Designing a Minibinder for NAD(P)H-Dependent Oxidoreductase Subunit E

The target, NAD(P)H-dependent oxidoreductase subunit E from Oceanirhabdus: MIDFISNEELMLKVDSVLEAHGYSEFKLLSILLQVQEIIPGNFIPEEISKYISKRISVPLSKTYEVITFFEALSTHPKGKILIQICKSPVCTVNKYKDVLEPIENELGISVGETSEDGLFTLQYTSCFGACDISPAIRINDEVHGNLTKDKIKDIINSYRRKFQ

The starting minibinder, 75 residues long: YVKIIIIIEKIIKKITKKTKDKKILKILLDINDILLLTIMYLIKTGKIKDKKERRILKKTEKKAIKIQKKILKKV

This is the structural model for those sequences.
Amino acid sequence: MIDFISNEELMLKVDSVLEAHGYSEFKLLSILLQVQEIIPGNFIPEEISKYISKRISVPLSKTYEVITFFEALSTHPKGKILIQICKSPVCTVNKYKDVLEPIENELGISVGETSEDGLFTLQYTSCFGACDISPAIRINDEVHGNLTKDKIKDIINSYRRKFQ
Amino acid sequence: YVKIIIIIEKIIKKITKKTKDKKILKILLDINDILLLTIMYLIKTGKIKDKKERRILKKTEKKAIKIQKKILKKV
Repeated sequence: MIDFISNEELMLKVDSVLEAHGYSEFKLLSILLQVQEIIPGNFIPEEISKYISKRISVPLSKTYEVITFFEALSTHPKGKILIQICKSPVCTVNKYKDVLEPIENELGISVGETSEDGLFTLQYTSCFGACDISPAIRINDEVHGNLTKDKIKDIINSYRRKFQ
Repeated sequence: YVKIIIIIEKIIKKITKKTKDKKILKILLDINDILLLTIMYLIKTGKIKDKKERRILKKTEKKAIKIQKKILKKV
């Protein structure tokens, strides 16, 4: 377990977010969104959830109710580059060899995992409406279609260069 | 309740696009925070039973989250 509370620089930033919102329980969502952006891994650790709950005087259960309801918030570390594969049977029937396997091989991970360098997270998602350019994936809200093994390799390397 | 929430979200979106005034943006942020928590409450408690209205409400929530993130970057 990483001890975020002992990091003085990080906690000063967290306190600055709380102060900017007046320690108001009605600003809980804005507080969580901004704190998530400053935490390494872009998530809300348990100890930070407890700290925020205490400082704005809400039960920890309410803080977790918000975190679990809104998809924009996460309790688990995420890579900076999110690759999303459509889970729909219509879009995925013949896609393993052409899309998923090349991605897994290039990143060295399976769906649901984050690459060893901490840069890529691979996950399934609901349909994002790109059936007419299938095979397609979505990377950080950018849709990439008409994929081949070569295109997938090029796209992944492009993102590696951009975020190194 | 759903119609009012949709109207409020649309107004927040329009004003956010037109203004750079940080004081106005902070007010919009406060209103949008309350709106999103209200949407969460309505969905979790089951007060909105109509499936079409619940689907619209979830769609409105996702739009309001995008606006929330945009305002937070400007302030």

The site spans two stretches of the target. One includes the loop residues F26 and K27 and the helical residues L28, L29, S30, L33 and Q34. The other includes E65, V66 and F69 in a helix, then F70, E71 and A72 in a loop. The binder meets this mix of oily and polar groups with its second and third helices.

All structures and binding effects here are computed rather than measured, so they may be mistaken. Each step mutates the baseline, the best design so far, and its mutations carry forward only if it improves on that design.

Step 1. Problem: A colleague thinks D33S with L36V, both in helix 2, weakens binding. Is that so? Solution: Yes, predicted binding falls, and the baseline stays. Binder D33 lies against target K27 and hydrogen-bonds to target S30, whereas serine only grazes the surface. Binder V36 keeps leucine's contacts with target L29 and F70, so the lost hydrogen bonds are the likelier cause.

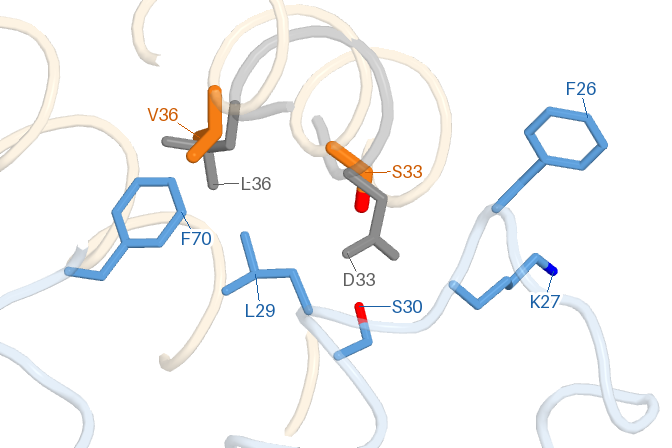
D33S and L36V near target F26, K27, L29, S30 and F70, with old side chains gray, new ones orange and target residues blue. Throughout, dashed lines are the polar contacts of just the one model drawn; some don't hold up in repeat predictions, and the text doesn't count them.

Step 2. Problem: The claim is that M40R with K69E makes a better binder. Agree or disagree? Solution: Disagree; it is predicted to bind far worse. Binder M40, in helix 2, nestles among target E65, V66, F69 and F70, while binder K69, in helix 3, is peripheral. The variant cannot be placed reliably on the target, plausibly because arginine brings a charge into a mostly oily patch.

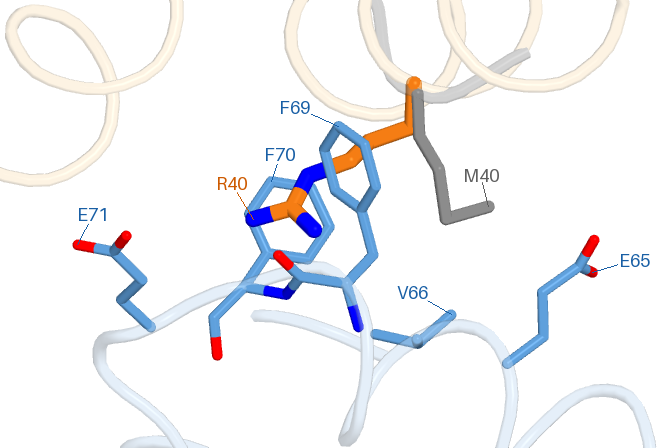
M40R, laid onto the earlier design's pose, with target E65, V66, F69, F70 and E71.

Step 3. Problem: Does D33E with Q68H cost any binding? Solution: No, predicted binding improves, and this becomes the baseline. Binder E33 still hydrogen-bonds to target S30 and now also bonds to the backbone of target L28 and L29. Its extra carbon probably lets the carboxylate reach the first turn of that helix, where backbone amides typically lack partners. In helix 3, binder H68 keeps glutamine's bond to target S30 but loses contact with target L33. The contacts point to D33E, though neither mutation is tested alone.

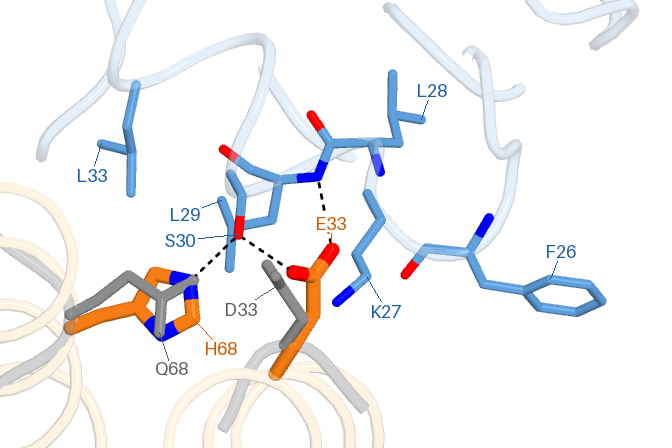
D33E and Q68H with target K27, L28, L29, S30 and L33.

Step 4. Problem: Is a colleague justified in expecting poorer binding from L37M with I43L, both in helix 2? Solution: No, modelled binding is stronger, and both mutations join the baseline. Binder L37 has no stable contact in the step 3 design, while the longer, flexible methionine reaches target L29 and V66. Binder L43 rests on target F69 as isoleucine does, so the added hydrophobic packing at position 37 may explain the gain.

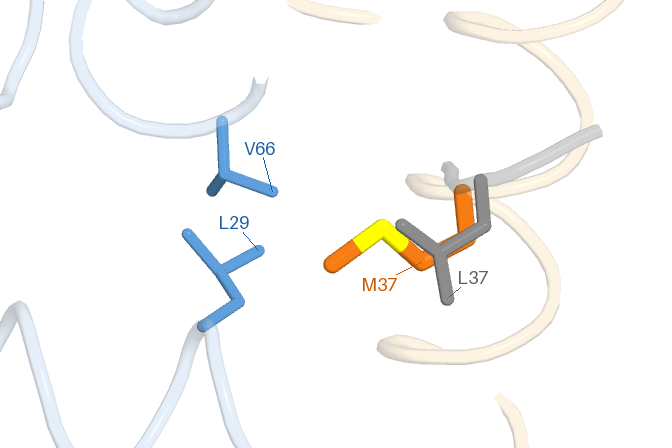
L37M with target L29 and V66.

Step 5. Problem: Someone claims that L29P with M40S improves the binder. Do you agree? Solution: Disagree; predicted binding is far worse, with no dependable bound arrangement. Serine is too short to fill the space binder M40 occupies beside target V66, F69 and F70. Binder L29 only brushes the target, but proline there could distort helix 2. Either mutation might be enough.

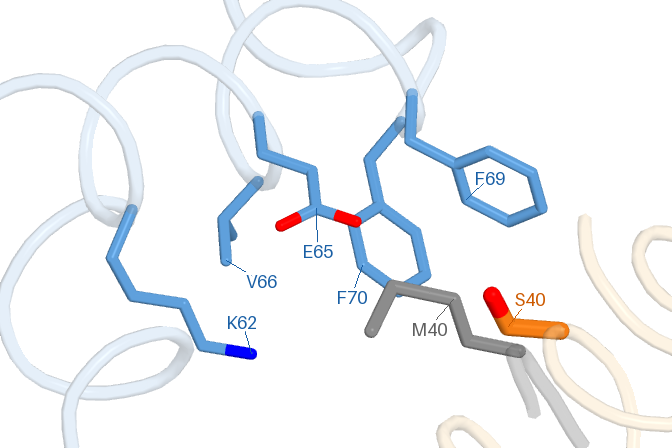
M40S with target K62, E65, V66, F69 and F70.

Step 6. Problem: Do we give up any binding with L36Q and E61K? Solution: Yes, computed binding drops. Binder Q36 still meets target L29 and F70, but a polar amide probably suits these oily neighbors less than leucine does. In helix 3, binder K61 adds a hydrogen bond to the backbone of target F69, while binder I65 loses target F70. The blame cannot be assigned to one mutation.

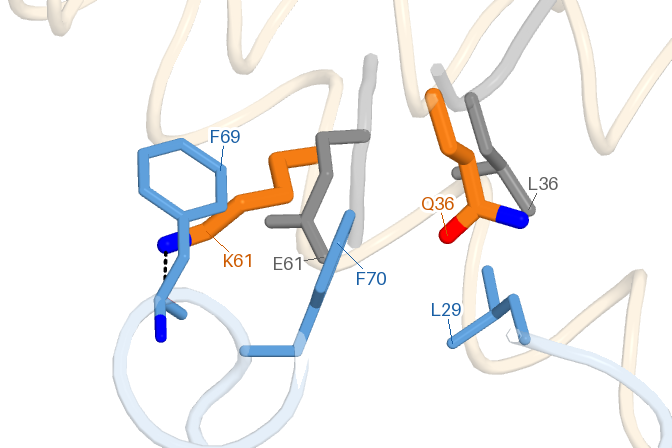
L36Q and E61K with target L29, F69 and F70.

Step 7. Problem: A colleague suspects that the variant with D30N and K62R binds more poorly. What do you think? Solution: Predicted binding is comparable, so the baseline stands. In helix 3, binder R62 preserves lysine's salt bridge to target E71. In helix 2, binder N30 replaces a salt bridge to target K27 with a hydrogen bond, suggesting that a neutral polar partner can serve there.

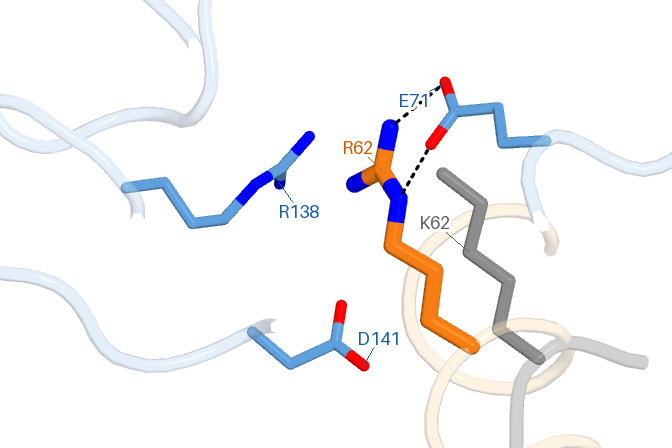
K62R with target E71, R138 and D141.

Step 8. Problem: M37L with L72E is said to bind better. Agree or disagree? Solution: Disagree; the prediction is far worse. Returning binder position 37 to leucine removes its contacts with target L29 and V66. Binder L72, late in helix 3, lies across target S30, L33 and Q34, whereas glutamate keeps only Q34. Its new hydrogen bond there apparently cannot repay the packing lost at the two positions.

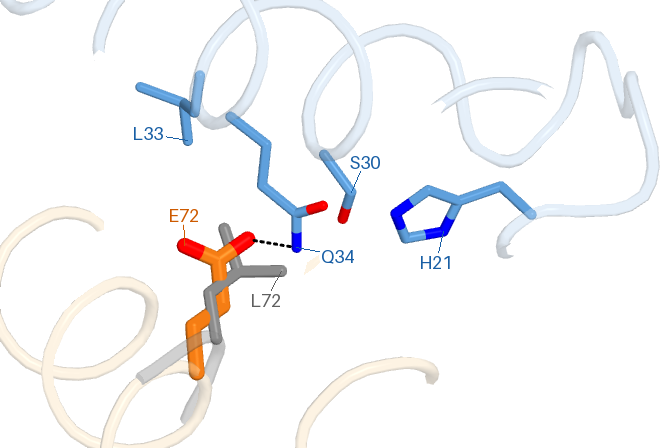
L72E with target H21, S30, L33 and Q34.

Step 9. Problem: Is there a binding cost to I65L with H68Y, both in helix 3? Solution: Yes, a large loss is predicted. Binder I65 touches target F70, but the differently branched leucine only skims target L33 and A72. Binder Y68 bonds to target S30 and presses against S30 and L33, while binder L72 loses its own contact with target S30. The larger ring may be crowding its neighbor.

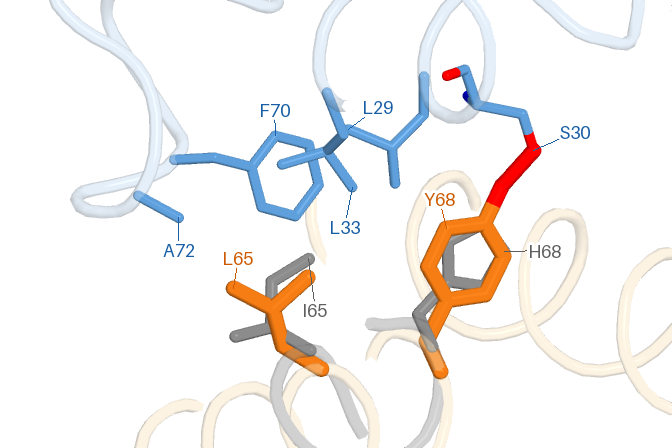
H68Y and I65L with target L29, S30, L33, F70 and A72.

Step 10. Problem: Does E61S with K66R weaken binding, as a colleague believes? Solution: No, modelled binding is about the same, and neither is kept. Binder S61 gives up glutamate's contact with target F70, and binder position 66, also in helix 3, makes no lasting contact with either side chain. The contact from position 61 seems dispensable.

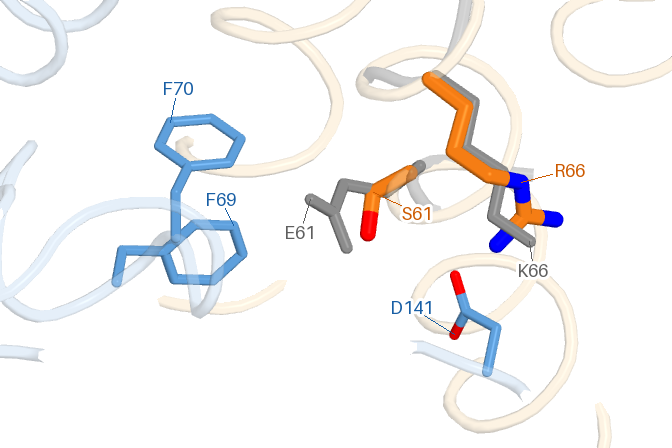
E61S and K66R with target F69, F70 and D141.

Step 11. Problem: Would you accept the claim that L36I with L72E beats the baseline? Solution: No, it is expected to bind far worse. Binder I36 retains target L29 and F70, although binder M37 shifts from target V66 to F70. Binder E72 again loses target S30 and L33. Two large losses now share L72E, which implicates it without isolating it.

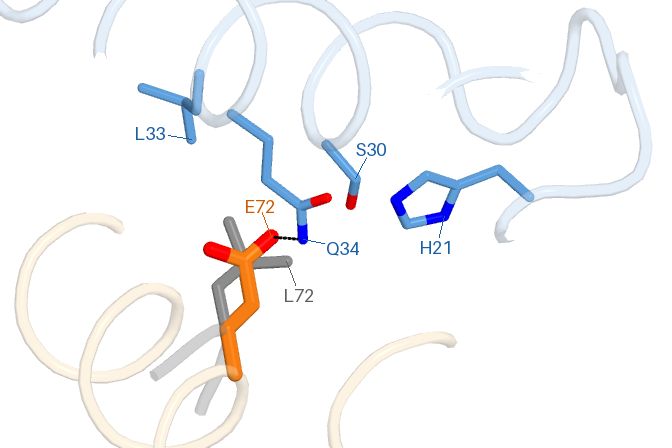
L72E beside target H21, S30, L33 and Q34.

Step 12. Problem: Does D30E with K69G cost us anything? Solution: No, predicted binding holds, and the baseline is unchanged. Binder E30 maintains the salt bridge to target K27. Binder K69 hardly reaches target L33 and A72, so glycine removes little from the interface. Binder I65 also loses target F70, which suggests that this contact alone does not explain step 9.

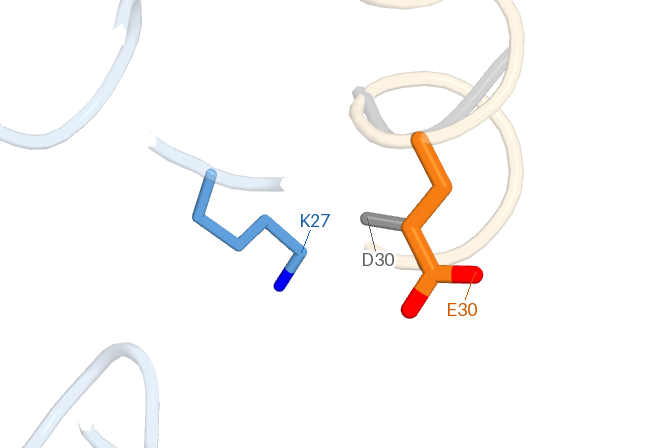
D30E with target K27.

Step 13. Problem: A colleague expects weaker binding from H68Y with L72H. Do you share that view? Solution: The prediction supports your colleague. Binder Y68 trades a hydrogen bond with target S30 for one with Q34, and leans on target S30 and L33. Binder H72 touches only target Q34. Tyrosine's added packing apparently does not substitute for leucine's.

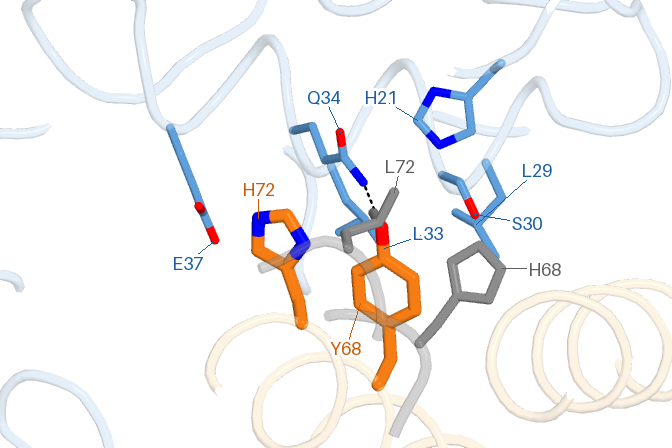
H68Y and L72H with target S30, L33, Q34 and their neighbors.

Step 14. Problem: The claim is that E61M with K62S binds better. Agree or disagree? Solution: Disagree; computed binding is about equal, so the baseline stays. Binder M61 contacts target F69 as well as F70, while binder S62 forfeits the salt bridge to target E71. The effects may cancel, or both may be small.

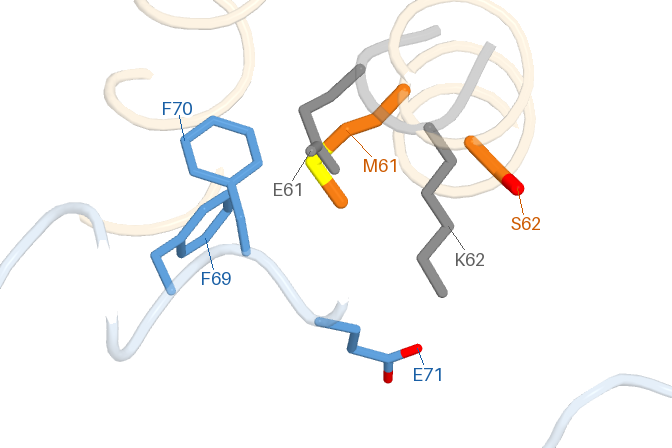
E61M and K62S with target F69, F70 and E71.

Step 15. Problem: Is any binding lost through E33S with H68F? Solution: Yes, the predicted loss is large. Binder S33 bonds to target S30 but loses glutamate's bonds to the backbone of target L28, L29 and S30. Binder F68 lies on target S30 and L33 without histidine's hydrogen bond, and binder L72 loses both of those residues. As in step 1, serine looks too short, and the ring may add to the damage.

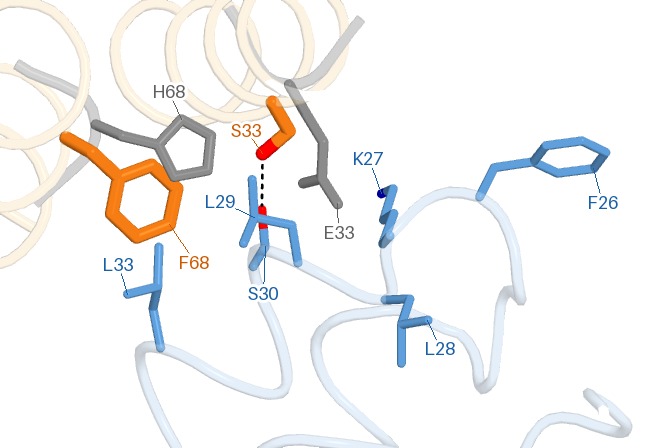
E33S and H68F with target K27, L28, L29, S30 and L33.

Step 16. Problem: Is it true, as a colleague thinks, that M40L with E61W binds more poorly? Solution: Yes, predicted binding is far weaker. Binder L40 keeps target F69 but loses E65, V66 and F70, suggesting that methionine's reach matters as well as its oiliness. Binder W61 spreads over target F69, F70 and E71. Its bulk may contribute too, since binder K44 loses target F69 and binder K62 loses its salt bridge.

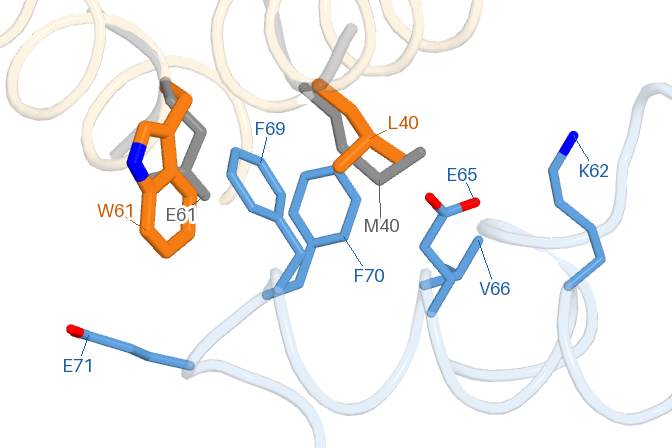
M40L and E61W with target E65, V66, F69, F70 and E71.

Step 17. Problem: Y1D with K58R is claimed to make a better binder. Agree or disagree? Solution: Agree; predicted binding improves, and both mutations enter the baseline. In helix 3, binder K58 has no stable contact, whereas arginine lies against target F69 and hydrogen-bonds to its backbone. Binder position 1, in a loop, has no settled contact before or after, so K58R is the likelier source of the gain.

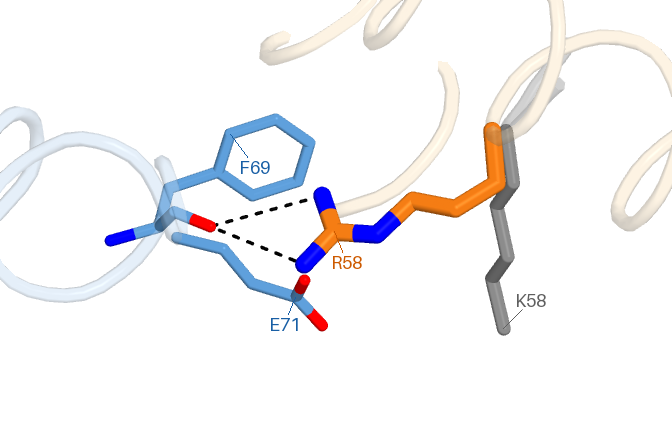
K58R with target F69 and E71.

The best design overall carries Y1D, D33E, L37M, I43L, K58R and Q68H. It is predicted to bind far better than the start, and its interface is modelled with confidence.

Its sequence: DVKIIIIIEKIIKKITKKTKDKKILKILLDINEILLMTIMYLLKTGKIKDKKERRILRKTEKKAIKIHKKILKKV

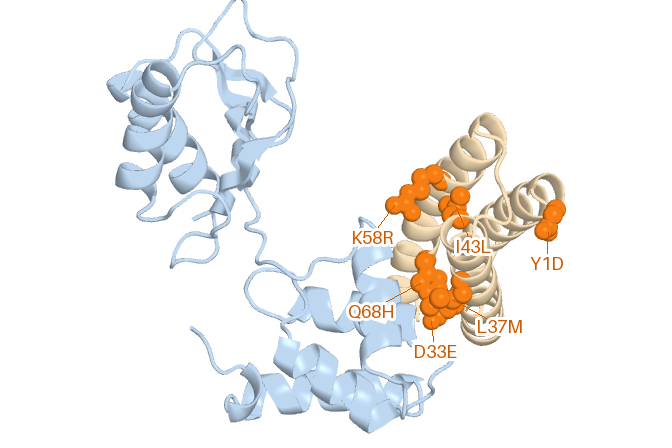
The whole final complex, with the target pale blue, the binder pale orange and side chains that differ from the start as orange spheres.

What does this target want? The predictions favor a hydrophobic face on helix 2, with binder L36, M37, M40 and L43 covering target L29, V66, F69 and F70. Long, flexible methionine appears to suit positions 37 and 40. In helix 3, they favor leucine at 72 against target S30, L33 and Q34.

They also favor polar side chains long enough to reach the target's backbone: binder E33 for target L28 through S30, and binder R58 for target F69. Binder H68 supplies a further hydrogen bond to target S30. Binder positions 30, 61, 62, 66 and 69 tolerate some variation, and the salt bridges to target K27 and E71 look negotiable.

Because the mutations come in pairs, lessons about single positions remain inferences. With that caution, the predictions favor keeping the binder free of serine at 33, glutamine at 36, proline within helix 2, phenylalanine or tyrosine at 68, glutamate or histidine at 72, and arginine, serine or leucine in place of M40.